Designing a nanobody against a YdhG-like domain-containing protein

The target is a YdhG-like domain-containing protein from Actinomycetes.

Target sequence: MAATGLRGPRRREAIVSATQFDTVKEYLDSFPDDVAEVLRQVQDRIRAAAPGADEVISYGIPTMRLEGRNLVHFAGWRHHVSIYPVPDDVSSLEPEIDRYLAGRGTLKLPLSEPMPLELIEKVAHLLVAQNTR

Starting nanobody, numbered sequentially along the chain: EVQLVESGGGLVQAGGSLRLFCAASGFTLSDYDMAWLRQAPGKRREWVALIFGDDGRGYADSVKDRFTISRDNAKNTVSLQMNSLKPEDTAIYFCARLRGNRPDLWGQGTQVTVSS

Computed backbone of the complex, before any changes:
């Protein structure tokens, strides 16, 4: 159980282990059970949109590759899940997507709220479409 | 004009530290995901570090725990703190702006040379 306040840290680098993951499964399994389940739901929705994608770890985070090209990354963080990149044109998903945008390139999805899985699947479909044009 | 300009490269002894800077002009850096890449002589250009719009960060295994990517939105810059440098880190380092997981804008690069 993570503490909610400051605990007088001694070494900043001691909080982060240099854990290397070889597979997306290993990455997901490294999270607490409730977060891992959310990440698996995100993974499943991206898979549904891109049913031929390879799943690899690239730069330490889960990456879906379609036809040998990186399609999308997703990652778990302390308080949110991220999806990179955001599609070039998200007008079809407005206004719902607007609250999750962090700059032009990132969806930031709070873990404190229900995960918007239908929106995530729509985002993945747009990424597939822009990468096969 | 839209551009990226890297600085801070130089010669440093193994075990030393160096900080690279990347200044963006003509666009707001925080609107984009940004990266540092490097190219050693005779090698392919490789990803070193990524910083996303949510301040999420990714590192190549070879630099993890030694390098730190940071963004200063007020100065419209990205930086790369490089600690515990090894001769294998010798390369030209490039700052890149990302679109769709691909660089769409590059700087000219800055040389980092690590002597043993």
């Amino acid at each position: 159980m993570a503490a909610t306040g400051l605990r007088g840290p001694r070494r900043r680098e001691a909080i982060v282990s240099a854990t290397q993951f070889d597979t997306v499964k290993e990455y997901l399994d490294s999270f607490p059970d409730d977060v891992a389940e959310v990440l698996r739901q995100v993974q499943d929705r991206i898979r549904a949109a891109a049913p031929g994608a390879d799943e690899v770890i690239s730069y330490g985070i889960p990456t879906m590759r379609l036809e040998g090209r990186n399609l999308v990354h997703f990652a778990g963080w302390r308080h949110h899940v991220s999806i990179y990149p955001v599609p070039d044109d998200v007008s079809s998903l407005e206004p719902e997507i607007d609250r999750y945008l962090a700059g032009r390139g990132t969806l930031k999805l709070p873990l404190s709220e229900p995960m918007p899985l239908e929106l995530i699947e729509k985002v993945a479909h747009l990424l597939v479409a822009q990468n096969t044009r | 004009e839209v551009q990226l300009v890297e600085s801070g490269g130089g010669l440093v002894q193994a075990g030393g530290s160096l900080r690279l800077f990347c200044a963006a002009s003509g666009f707001t850096l925080s609107d984009y995901d940004m990266a540092w890449l490097r190219q050693a002589p005779g090698k392919r250009r490789e990803w070193v570090a990524l910083i996303f719009g949510d301040d999420g960060r990714g590192y190549a295994d070879s630099v993890k725990d030694r390098f730190t990517i940071s963004r200063d939105n007020a100065k419209n810059t990205v930086s790369l703190q490089m600690n515990s440098l090894k001769p294998e880190d010798t390369a030209i380092y490039f700052c890149a702006r990302l679109r769709g997981n691909r660089p769409d804008l590059w700087g000219q690069g800055t040389q980092v040379t690590v002597s043993s």

Every structure and every effect on binding described here is computed rather than measured.

1. The first candidate carries Arg102→Leu in CDR3, and it is predicted to bind more loosely than the starting design. A long, positively charged side chain gives way to a shorter hydrophobic one. Neither version can be placed reliably on the target, so contacts cannot explain the difference. The starting design remains the current lead.

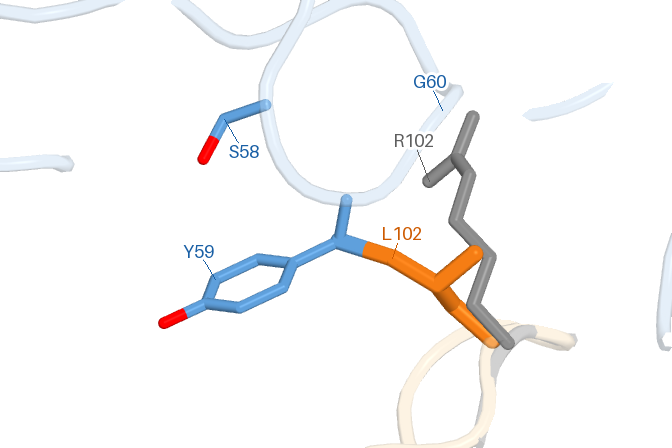
Arg102→Leu near target Ser58, Tyr59 and Gly60, with the old binder laid onto the new pose, the old side chain in gray, the new in orange and target residues in blue. Throughout, dashed lines are the polar contacts of just the one model drawn; the discussion ignores those that don't recur across predictions.

2. With Asn101→Thr, also in CDR3, the binder is expected to bind less tightly. Threonine is still polar, but it branches close to the backbone and lacks the amide. The binding mode is uncertain both before and after, which leaves the cause open, and Asn101 stays.

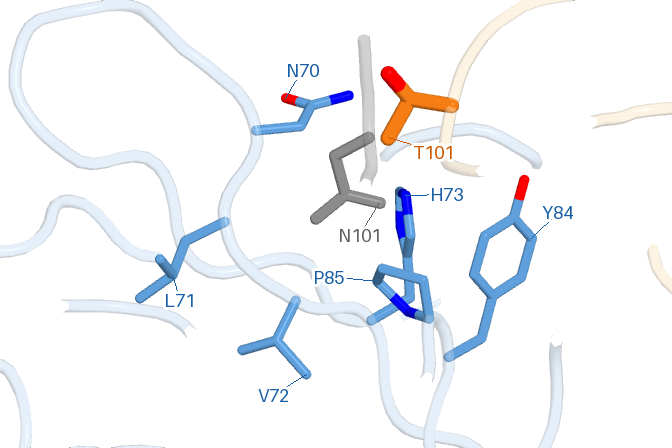
Asn101→Thr with target Asn70, Leu71, His73, Tyr84 and Pro85.

3. If Asp31→Glu were made in CDR1, binding would probably improve. The nanobody now has a well-defined position, in which its Glu31 rests against target Arg104, forms a salt bridge with it and shares a hydrogen bond between the two backbones. The extra methylene may help the carboxylate reach the arginine, though there is no dependable aspartate structure for comparison. This candidate becomes the current lead.

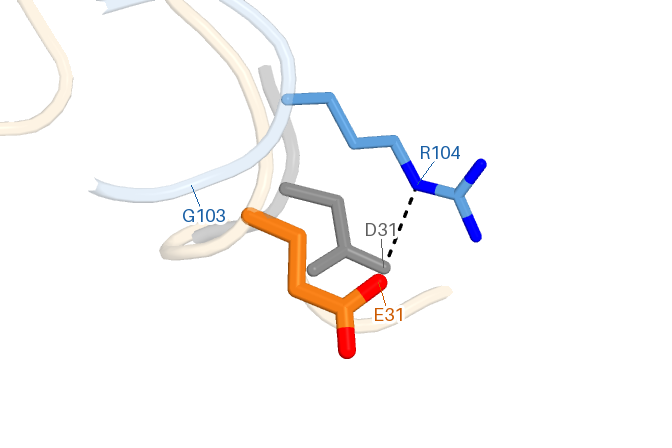
Asp31→Glu beside target Gly103 and Arg104.

4. Were the binder to take on Gly53→Thr in CDR2, the predicted result would be weaker binding. In the current lead, the backbone of Gly53 hydrogen-bonds to target Thr106, whereas the threonine version has no clear placement. Glycine takes little room and permits unusual backbone angles, and either property could matter here. It is retained.

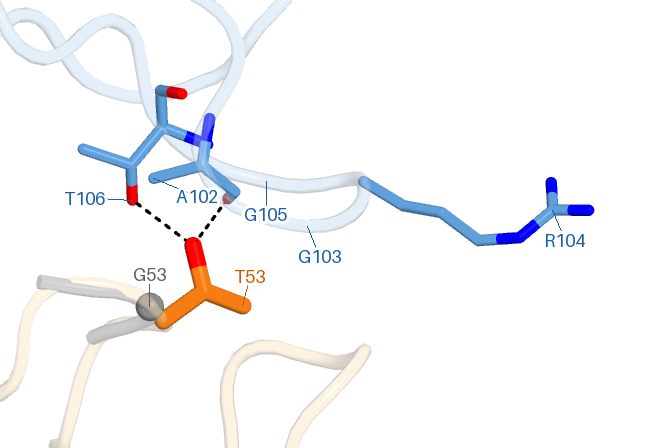
Gly53→Thr alongside the target loop from Ala102 to Thr106.

5. In the event of Phe52→Leu in CDR2, predicted affinity decreases. Binder Phe52 lies against target Ile61 and Tyr84, and with leucine the arrangement of the complex becomes uncertain. In this particular sequence, the binder may depend on the ring's broad nonpolar surface to settle into place. The current lead is unchanged.

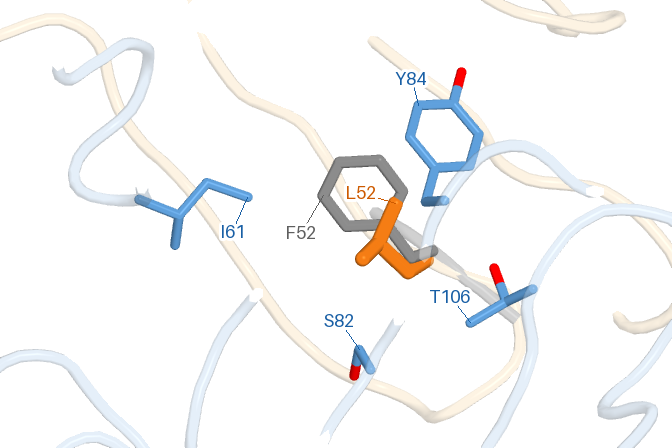
Phe52→Leu among target Ile61, Ser82, Tyr84 and Thr106.

6. Put simply, Asp54→Phe + Tyr59→Trp in CDR2 makes the modelled binder stick far less tightly. Binder Asp54 hydrogen-bonds to target His80, Ser82 and Tyr84, while binder Tyr59 only grazes the target's own Tyr59 and Gly60. The candidate has no trustworthy binding mode and is dropped. Phenylalanine cannot make the aspartate's hydrogen bonds, a plausible cause, but neither substitution is tested alone.

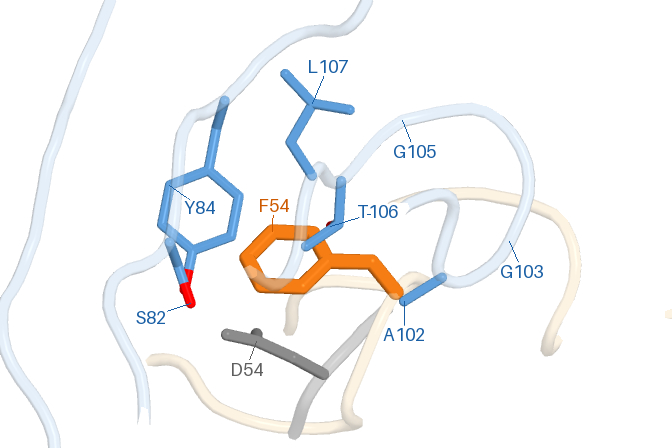
Asp54→Phe, with the variant laid onto the earlier design's pose, near target Ser82, Tyr84 and Thr106.

7. Next comes Arg57→Lys in CDR2, and the resulting binder is computed to be about as tight as the current lead. Arginine only brushes target Trp77, and lysine makes similarly faint contact with target Tyr59 and Trp77. Elsewhere, binder Asn101 gains a hydrogen bond to the backbone of target Leu71, without evident benefit. Exchanging positive side chains at this marginal position seems to matter little, and Arg57 stays.

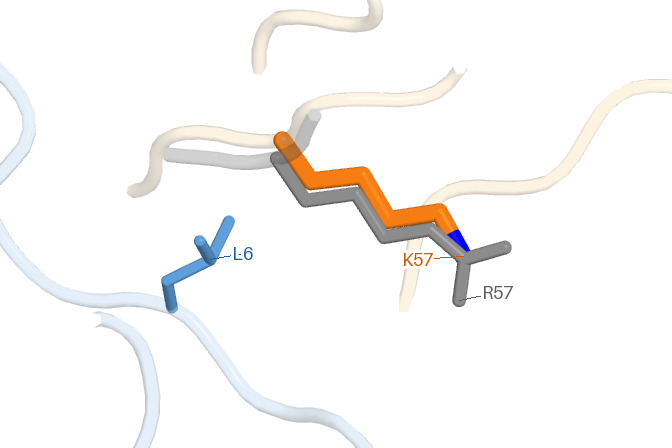
Arg57→Lys shown with target Leu6.

8. With Phe52→Asn, the binder is expected to bind much less tightly. The ring that meets target Ile61 and Tyr84 is replaced by a small amide, and no reliable complex emerges. A polar group is probably a poor partner for these largely nonpolar surfaces, since burying it costs its hydrogen bonds to water. The substitution is set aside.

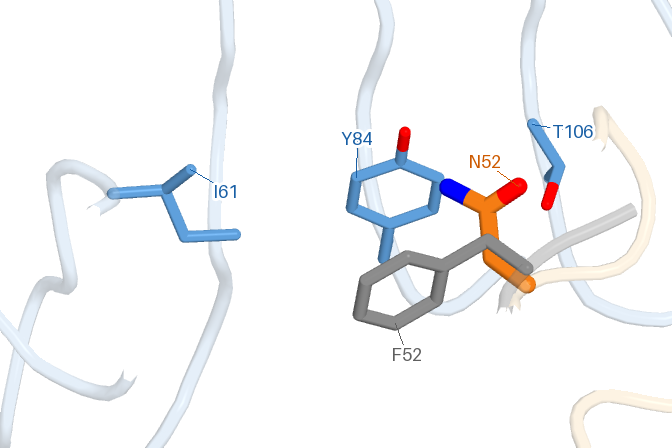
Phe52→Asn, with the variant superimposed on the earlier design's pose, near target Ile61, Tyr84 and Thr106.

9. If Gly53→Asn were made, binding would probably be compromised. Glycine's backbone bonds to target Thr106, but the asparagine version cannot be positioned with confidence. Asparagine often tolerates glycine-like backbone angles, so the result hints that space is limiting. The current lead stands.

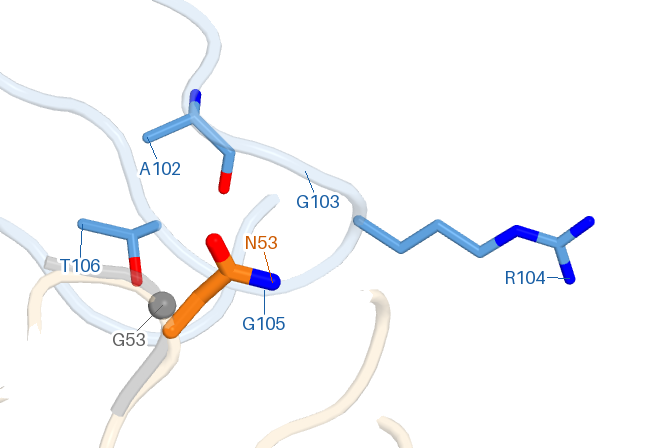
Gly53→Asn next to target residues Ala102 through Thr106.

10. Were the binder to take on Ser30→Lys + Asp33→Asn in CDR1, the result would be a large improvement in predicted binding. Binder residue 30 only skims target Gly103 in either form. Asn33 keeps the aspartate's packing against target Gly105 and its hydrogen bond to Thr106, and adds a hydrogen bond to the Gly105 backbone. An amide can donate hydrogen bonds where a carboxylate only accepts, which may suit this loop, although the two substitutions cannot be credited separately. Meanwhile, binder Asn101 gains packing against target Asn70 and bonds to the backbones of Asn70 and Leu71, and binder Glu31 loses its salt bridge. Both substitutions enter the current lead.

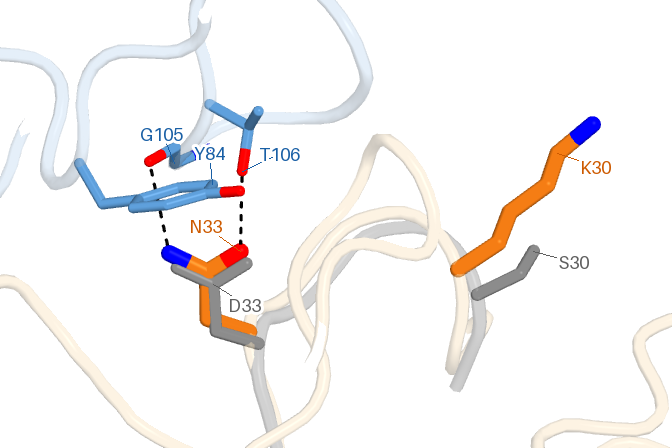
Ser30→Lys + Asp33→Asn with target Tyr84, Gly105 and Thr106.

11. In the event of Gly53→Val, affinity is predicted to fall sharply. Valine presses against target Ala102 and Gly103, and the backbone hydrogen bond to target Thr106 disappears. Taken with threonine and asparagine, this suggests that a side chain here disturbs the close fit between CDR2 and the target loop. Glycine is kept.

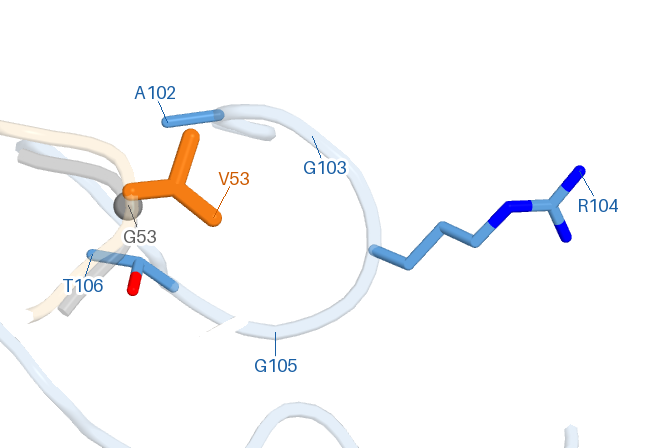
Gly53→Val beside target Ala102, Gly103 and Thr106.

12. Put simply, Tyr59→Asn + Asn101→Tyr, in CDR2 and CDR3, loosens the binder's predicted hold. Binder residue 59 loses a backbone-to-backbone hydrogen bond with target Tyr59, and framework Lys64 loses its bond to the backbone of target Thr19. Binder Tyr101 lies against target Asn70, Leu71, His73 and Pro85 and hydrogen-bonds to His73, but gives up asparagine's bonds to the Asn70 and Leu71 backbones. The wider packing apparently fails to repay these losses, though either substitution could be responsible. Neither is carried forward.

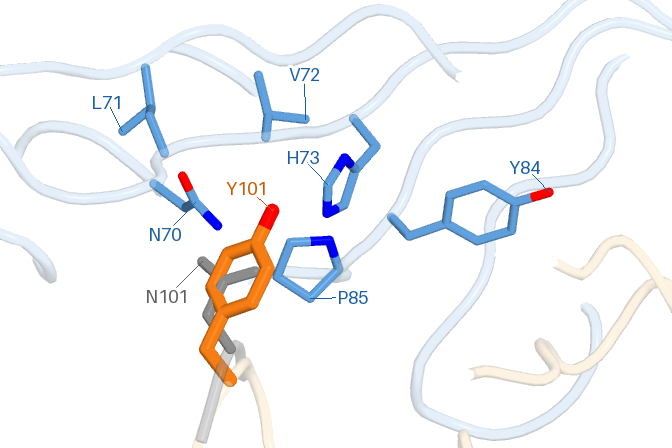
Asn101→Tyr among target Asn70, Leu71, His73 and Pro85.

13. The candidate under evaluation is Phe52→Tyr, and it is modelled as a far looser binder than the current lead. The ring still meets target Tyr84 but no longer Ile61, and binder Asp54 loses its packing against target Lys108. The added hydroxyl may be hard to accommodate, in keeping with the result for polar asparagine. The current lead is unchanged.

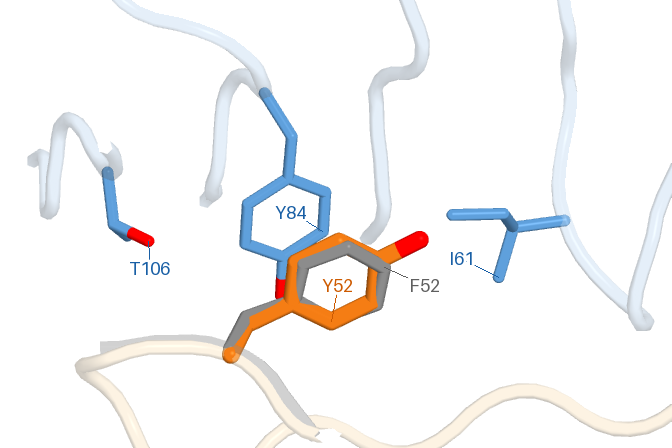
Phe52→Tyr with target Ile61, Tyr84 and Thr106.

14. With Phe52→Leu, now alongside Lys30 and Asn33, the binder is expected to bind more tightly. Leucine keeps contact with target Tyr84 and trades Ile61 for Thr106, while binder Lys64 gains a hydrogen bond to target Thr19. Binder Gly53 loses its bond to target Thr106, and binder Asp54 loses its bond and packing with target Tyr84, so the contacts alone do not explain the gain. The same substitution was unfavorable in candidate 5; perhaps the altered CDR1 now anchors the binder well enough for a smaller hydrophobic residue to serve. This becomes the current lead.

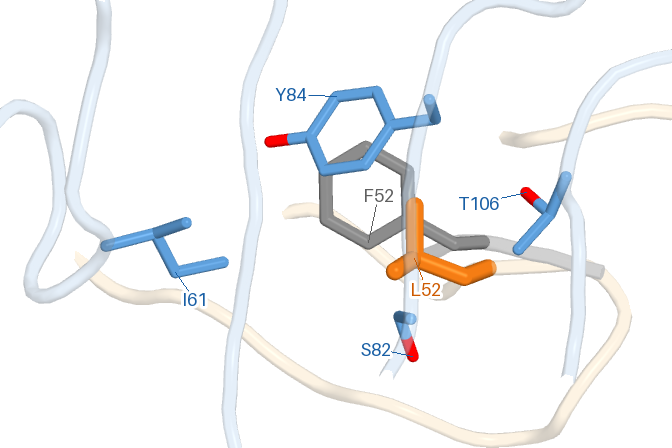
Phe52→Leu near target Ile61, Ser82, Tyr84 and Thr106.

15. If Gly100→Ser were made in CDR3, binding would probably be about the same. Glycine scarcely reaches target Pro85, whereas serine hydrogen-bonds to target Asp88. Binder Asn101 gains packing against target Tyr84 but loses its bond to the Asn70 backbone, and binder Lys64 loses its bond to target Thr19. Gains and losses appear to cancel, and Gly100 stays.

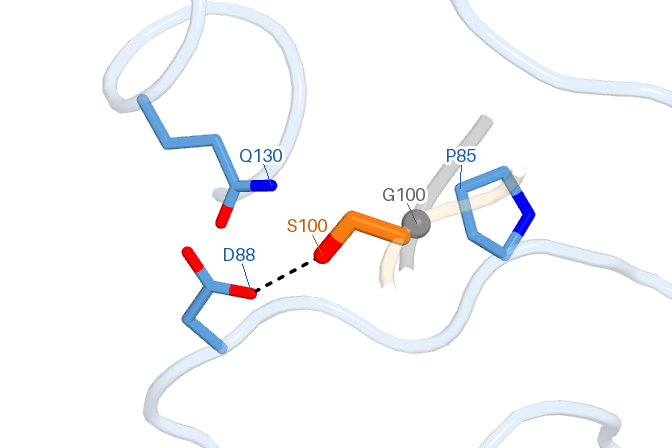
Gly100→Ser with target Pro85, Asp88 and Gln130.

The best design overall is candidate 14, which carries Ser30→Lys + Asp31→Glu + Asp33→Asn + Phe52→Leu. It is predicted to bind far better than the starting nanobody, and its interface is modelled with confidence.

Final sequence: EVQLVESGGGLVQAGGSLRLFCAASGFTLKEYNMAWLRQAPGKRREWVALILGDDGRGYADSVKDRFTISRDNAKNTVSLQMNSLKPEDTAIYFCARLRGNRPDLWGQGTQVTVSS

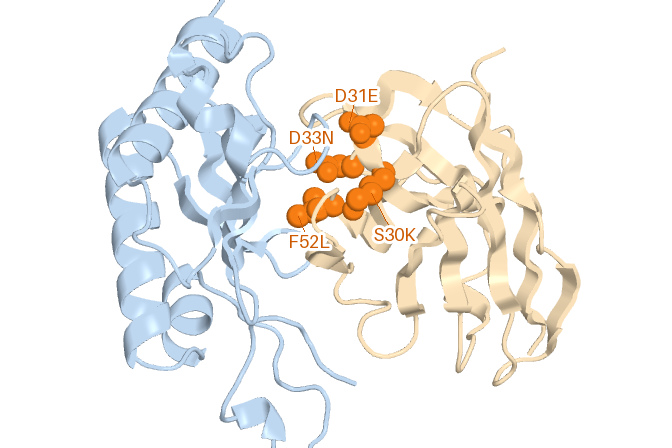
The whole final complex, with the target in pale blue, the binder in pale orange and the side chains that differ from the start as orange spheres.

The predictions favor a CDR1 that follows the target loop from Arg104 to Thr106. Binder Glu31 pairs with Arg104 through the backbone, binder Tyr32 rests against that arginine, and a neutral amide at binder position 33, tested only together with Lys30, bonds to Gly105 and Thr106.

In CDR2, they favor a nonpolar side chain at 52 against target Tyr84, with the choice of leucine or phenylalanine depending on CDR1. Glycine suits 53, and aspartate at 54 supplies hydrogen bonds to target His80 and Ser82. In CDR3, the compact amide of Asn101 bonds to target His73 and the Asn70 backbone. Binder Trp47, Tyr59 and Ala60 meet target Tyr59, while framework Lys64 and Asp65 bond to target Thr19 and Ser17, respectively.

The predictions discourage added bulk at binder position 53, polar groups at 52 and, on less direct evidence, aromatic rings at 54 or 101. Thr101 and Leu102 also fare worse, but only the starting sequence tests them, and position 52 shows that such a verdict can change with the rest of the binder.